# A minibinder against a Thiomonas CHC2-type zinc finger protein

The surface this binder covers has two parts. One is a stretch near the target's N-terminus, where a short helix and its flanking loops mix leucines with basic side chains. The other is an aromatic patch around the start of a later helix, bordered by arginines. The target is a zinc finger CHC2-type domain-containing protein from Thiomonas, and the binder is a helical protein of 63 residues.

Target sequence: MMPTRSRVPPAKSRAALLSQKPLGRFDRSLLPDPAEFYSRELGTLKGCGAWRDAVCPFHNDTKPSLRVKLETGAWHCFVCGEGGGDVLAFHRRKTGQSFIDACKSLGCWVEG

Starting binder: MDELFKEMYDIQYKKHPDIVEEETVEELLRILMKNSDGIGSRGERKDYISETFDLIVEEYKKQ

However plausible they look, all structures and binding effects here are computed, not measured. Each round makes substitutions in the binder, working from the best design so far.

## Round 1: E51->V

Binder E51, in helix 3, lies against target S98, F99 and I100 and hydrogen bonds to the backbone of the last two. Per the model, binding after E51->V drops far below that of the start. No reliable bound arrangement emerges, probably because valine cannot accept hydrogen bonds from the amides at the start of that target helix.

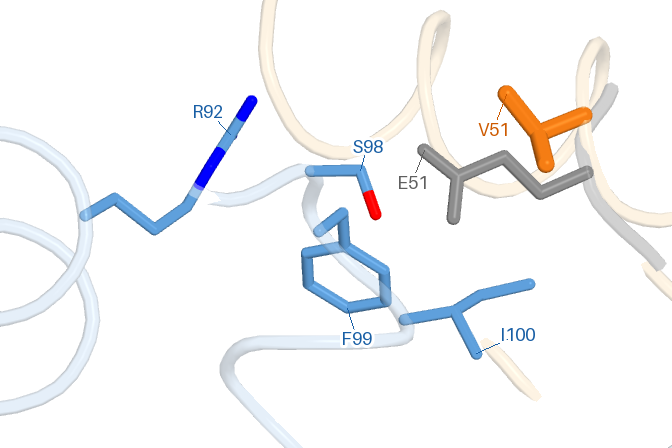
E51->V beside target R92, S98, F99 and I100, with the old side chain gray, the new one orange and target residues blue. In every panel, a dashed line is a polar contact in that particular model; the text counts only contacts that most of the models share.

## Round 2: I56->Q/Y60->W

Further along helix 3, I56 touches target L17, Q20 and L23, while Y60 touches target K12, A16 and L17. In the double mutant, predicted binding is enhanced, and both substitutions are carried forward. Q56 keeps target L23, W60 keeps target L17, and binder I31 now reaches that same L23. These contacts do not readily explain the gain, and this round cannot divide the credit.

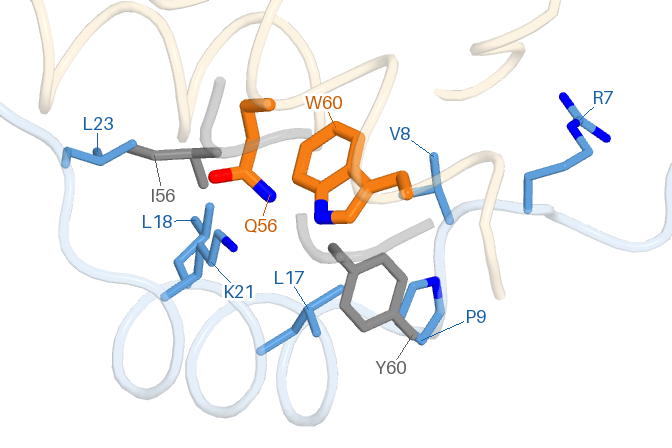
I56->Q/Y60->W, with target residues including V8, L17, L18 and L23.

## Round 3: Y48->D

Binder Y48 rests among target G24, R25, F99 and W109 and hydrogen bonds to the G24 backbone. The Y48->D variant's engagement with the target is predicted to fade sharply. The binder can no longer be placed with confidence. Aspartate presumably fails to fill the ring's space and brings a charge into aromatic surroundings.

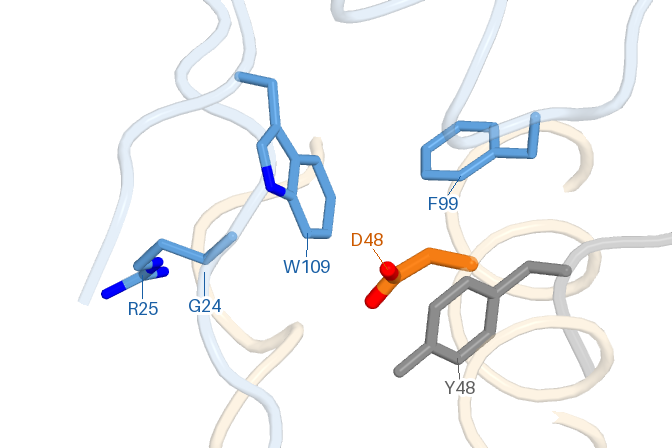
Y48->D among target G24, R25, F99 and W109.

## Round 4: P17->K

Binder P17 sits in a loop, with no lasting target contact. Set P17->K against the best design so far, and the predicted advantage goes to the variant, so K17 stays. The lysine finds no steady partner either, while binder I31 loses target L23 and binder Y48 stops packing against target G24. The contacts leave the improvement unexplained, though removing proline may let the loop relax.

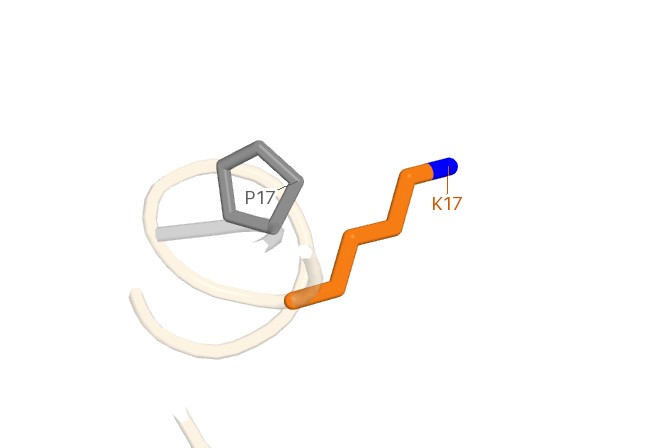
P17->K, with the old binder laid onto the new pose and no target residue near enough to draw.

## Round 5: Q56->I

Binder Q56 now only grazes target Q20 and L23. Restoring isoleucine seems, in the model, strongly unfavorable to binding, and glutamine is retained. I56 packs against target L17 and L23, and binder T24 and I31 gain packing, but T24 loses its hydrogen bond to the target K12 backbone, and binder L32 and T52 leave target L23. The extra hydrophobic contact may come at the expense of the fit elsewhere.

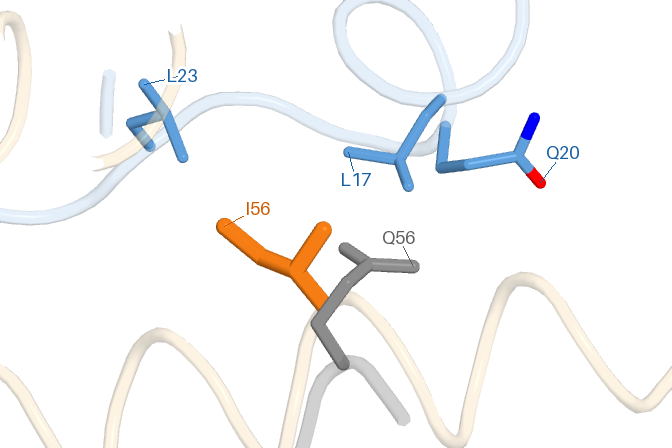
Q56->I beside target L17, Q20 and L23.

## Round 6: L32->F

Binder L32, in helix 2, leans on target L23. After L32->F, computed binding moves steeply downward from the best design so far. The phenylalanine holds no steady contact, the binder shifts, and its E27 stops packing against target R14. The ring is probably too bulky for the place leucine occupies.

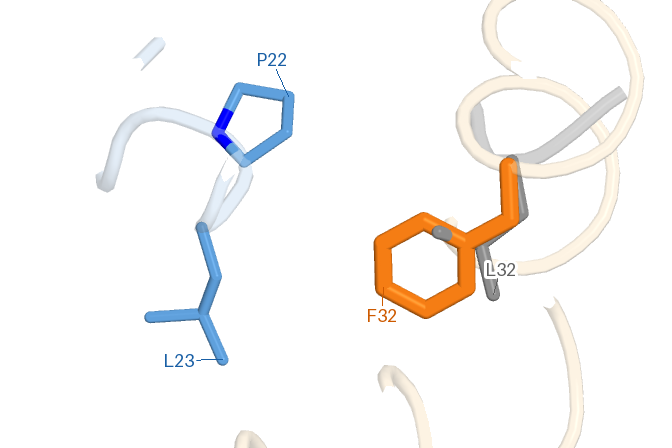
L32->F near target P22 and L23.

## Round 7: L28->I/E51->K

Binder L28 brushes target L17 and L23, and binder E51 holds the backbone of target F99 and I100. This mutant's predicted binding is greatly diminished, with no dependable complex. Lysine would put a positive charge where the target helix prefers a negative one. That fits the valine result, although L28->I may contribute.

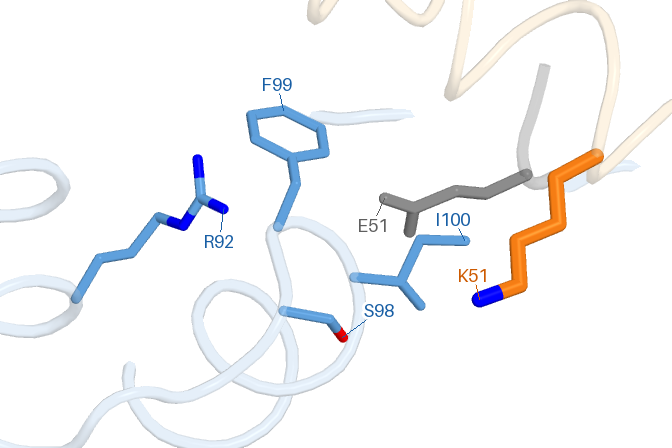
E51->K beside target R92, S98, F99 and I100.

## Round 8: E21->D/N35->E

Binder loop residue E21 touches target A11, while N35 in binder helix 2 skims target L23 and R25. The variant's engagement is expected to weaken greatly. D21 forms a salt bridge with target R14 and binder W60 reaches target V8, but the pose moves, and the binder loses the T24 hydrogen bond and packing by E27 and L32. The new ion pair apparently cannot make up for this.

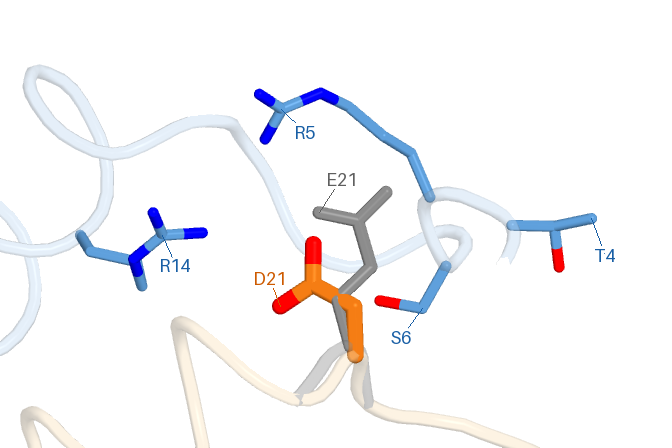
E21->D with target T4, R5, S6 and R14, the old binder laid onto the new pose.

## Round 9: E21->D

Here binder E21, against target A11, is shortened on its own. Compared with the best design so far, the prediction is roughly a tie, and E21 stays. D21 only grazes target R14, and in a shifted pose binder E23 pairs with that arginine, perhaps offsetting the lost T24 hydrogen bond. The previous round's penalty therefore points to N35->E, alone or in combination.

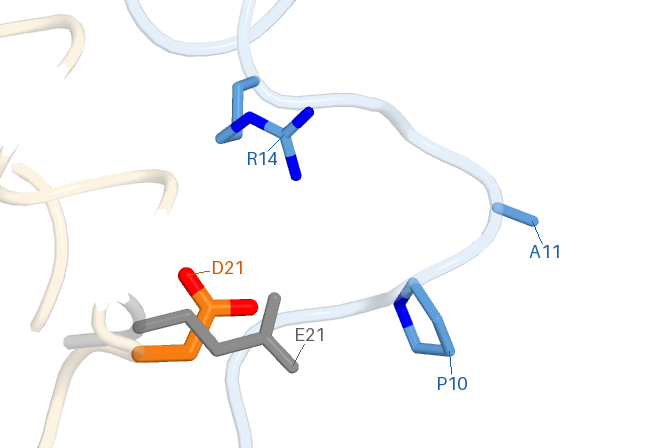
E21->D near target P10, A11 and R14.

## Round 10: V20->M/G38->W

Both positions lie in binder loops: V20 has no regular partner, and G38 just reaches target R28. The pair appears highly unfavorable to modelled binding, and no convincing pose is found. Tryptophan may crowd the target or disturb a turn that needs glycine, but its effect cannot be separated from the methionine's.

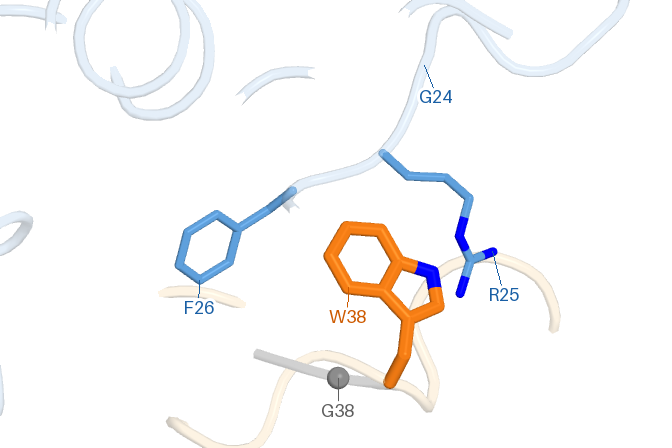
G38->W beside target G24, R25 and F26.

## Round 11: D47->S

Binder D47, in helix 3, forms a salt bridge with target R92 and touches target F99. Per the model, D47->S moves binding downward. Serine keeps the F99 contact but loses the salt bridge, a likely cause of the decline. The binder's T24 hydrogen bond and E27 packing against target R14 also go.

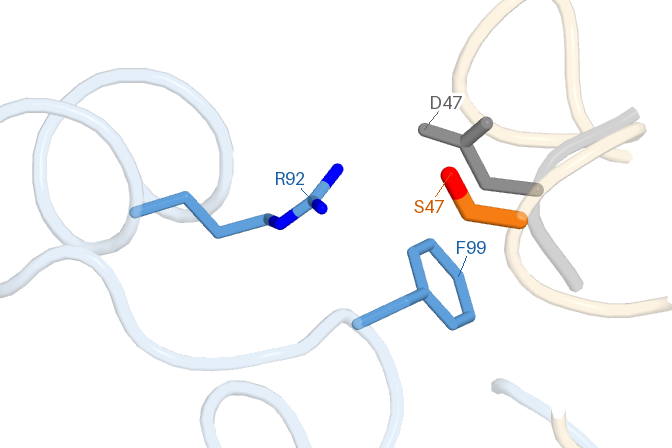
D47->S with target R92 and F99.

## Round 12: I39->N/E51->R

Binder loop residue I39 rests on target F99, whose backbone is held by binder E51. With both replaced, predicted binding is severely reduced, and the model settles on no trustworthy complex. Arginine cannot stand in as a hydrogen bond acceptor, and asparagine is a poor partner for a phenyl ring, so either could be responsible.

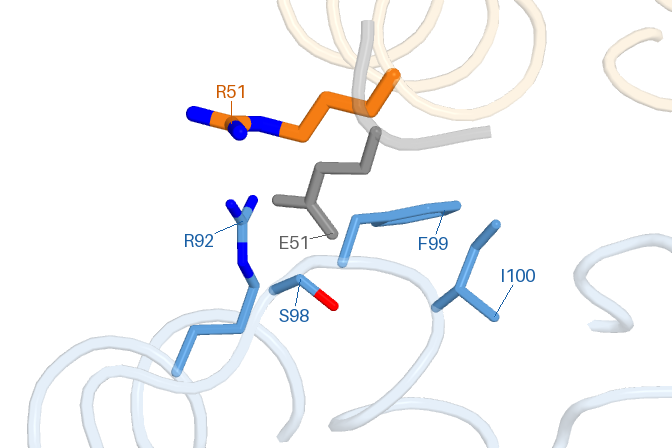
E51->R beside target R92, S98, F99 and I100.

## Round 13: E27->D

Binder E27, in helix 2, lies along target R14 and forms a salt bridge with it. The variant's predicted engagement remains about steady, and E27 is kept. Aspartate still touches R14 without the salt bridge, which suggests that this ion pair adds little.

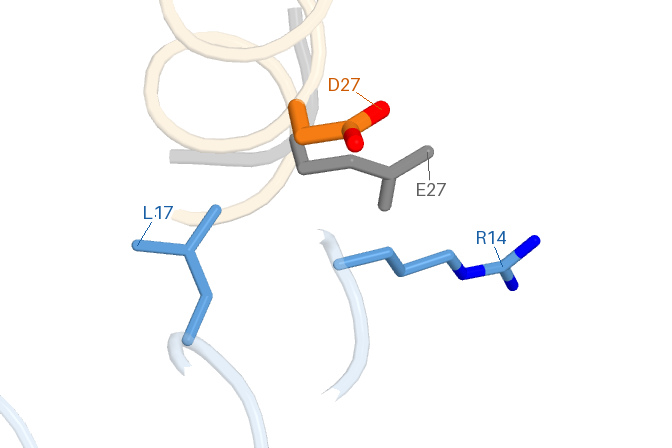
E27->D near target R14 and L17.

## Round 14: N35->G/E44->D

Binder N35 lightly touches target L23 and R25, while E44, in binder helix 3, meets target F99 close to the like charge of target D86. In computed binding, the best design so far wins by a wide margin. D44 keeps F99 and gains a salt bridge to target R92, whereas G35 has no stable contact. Glycine may destabilize helix 2, though E44->D is not cleared.

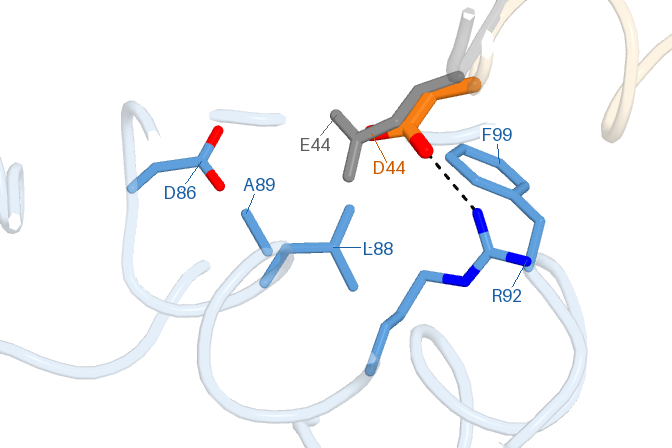
E44->D among target D86, L88, A89, R92 and F99.

## Round 15: I19->V/R45->L

Binder loop residue I19 touches target V8, and R45 in binder helix 3 has no persistent target contact. Together the substitutions seem favorable to predicted binding, and both are carried forward. V19 only skims target P10, A11 and K12, and L45 remains without a partner. Binder E27 gains target L17 and the binder G38 backbone hydrogen bonds to target R28, while binder L32 leaves target L23. Removing a positive charge may suit this basic surface, but neither substitution is tested alone.

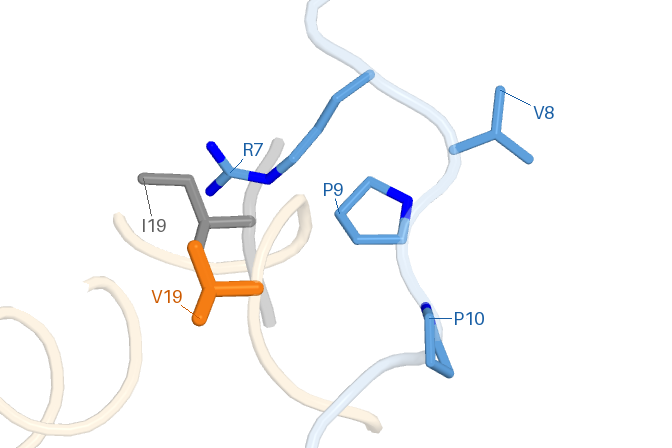
I19->V beside target R7, V8, P9 and P10.

## Round 16: T52->L/Q56->S

In binder helix 3, T52 sits against target L23, and Q56 now hydrogen bonds to target Q20. The variant's engagement is predicted to fall off sharply, so neither substitution is kept. L52 adds target W109, and S56 bonds to Q20 through backbone, but the binder shifts and its E27 and I31 lose target L17. The larger leucine may displace helix 3, or the glutamine side chain may be missed, as in round 5.

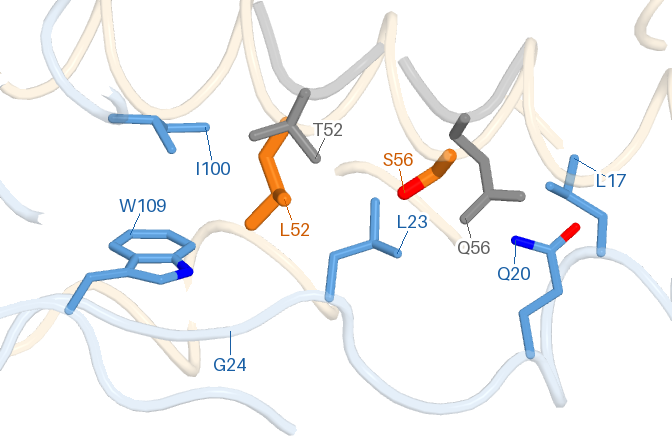
T52->L/Q56->S, with target residues including L17, Q20, L23 and W109.

## The final design: P17->K/I19->V/R45->L/I56->Q/Y60->W

The best design overall comes from round 15. It is predicted to bind far better than the start, with a confidently modelled interface.

Final sequence: MDELFKEMYDIQYKKHKDVVEEETVEELLRILMKNSDGIGSRGELKDYISETFDLQVEEWKKQ

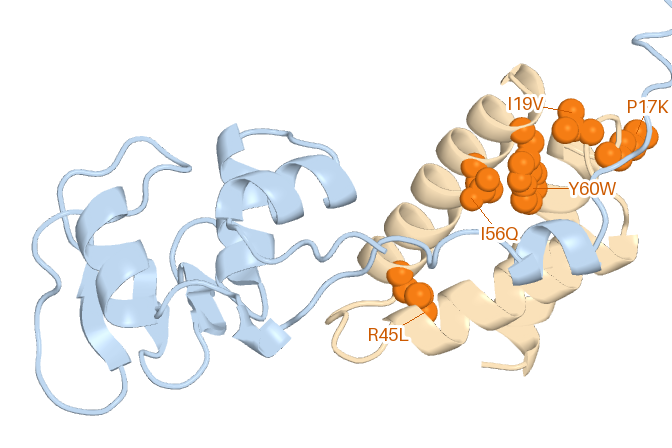
The final complex, with the target pale blue, the binder pale orange and side chains that differ from the start as orange spheres.

## What this target wants from a binder

The predictions favor an interface anchored by binder helix 3: glutamate at 51 for the backbone of target F99 and I100, tyrosine at 48 for target G24, F99 and W109, and aspartate at 47 for target R92. Replacing any one of them alone lowers predicted binding. Binder I39 adds hydrophobic cover on target F26 and F99.

Toward the target's N-terminus, the predictions favor glutamine over isoleucine at binder position 56, facing target Q20, and leucine over phenylalanine at 32. Binder L28, I31 and W60 cover target L17. Lysine is preferred to proline at binder position 17, whereas V19, L45 and W60 are supported only as members of pairs. Binder positions 21 and 27 tolerate either acid.

The predictions argue against hydrophobic or positive side chains at binder position 51 and, less certainly because the substitutions come paired, against replacing N35 or enlarging G38 or T52. A new salt bridge or hydrophobic contact is not enough in itself, since several variants gain one and are still predicted to bind far worse.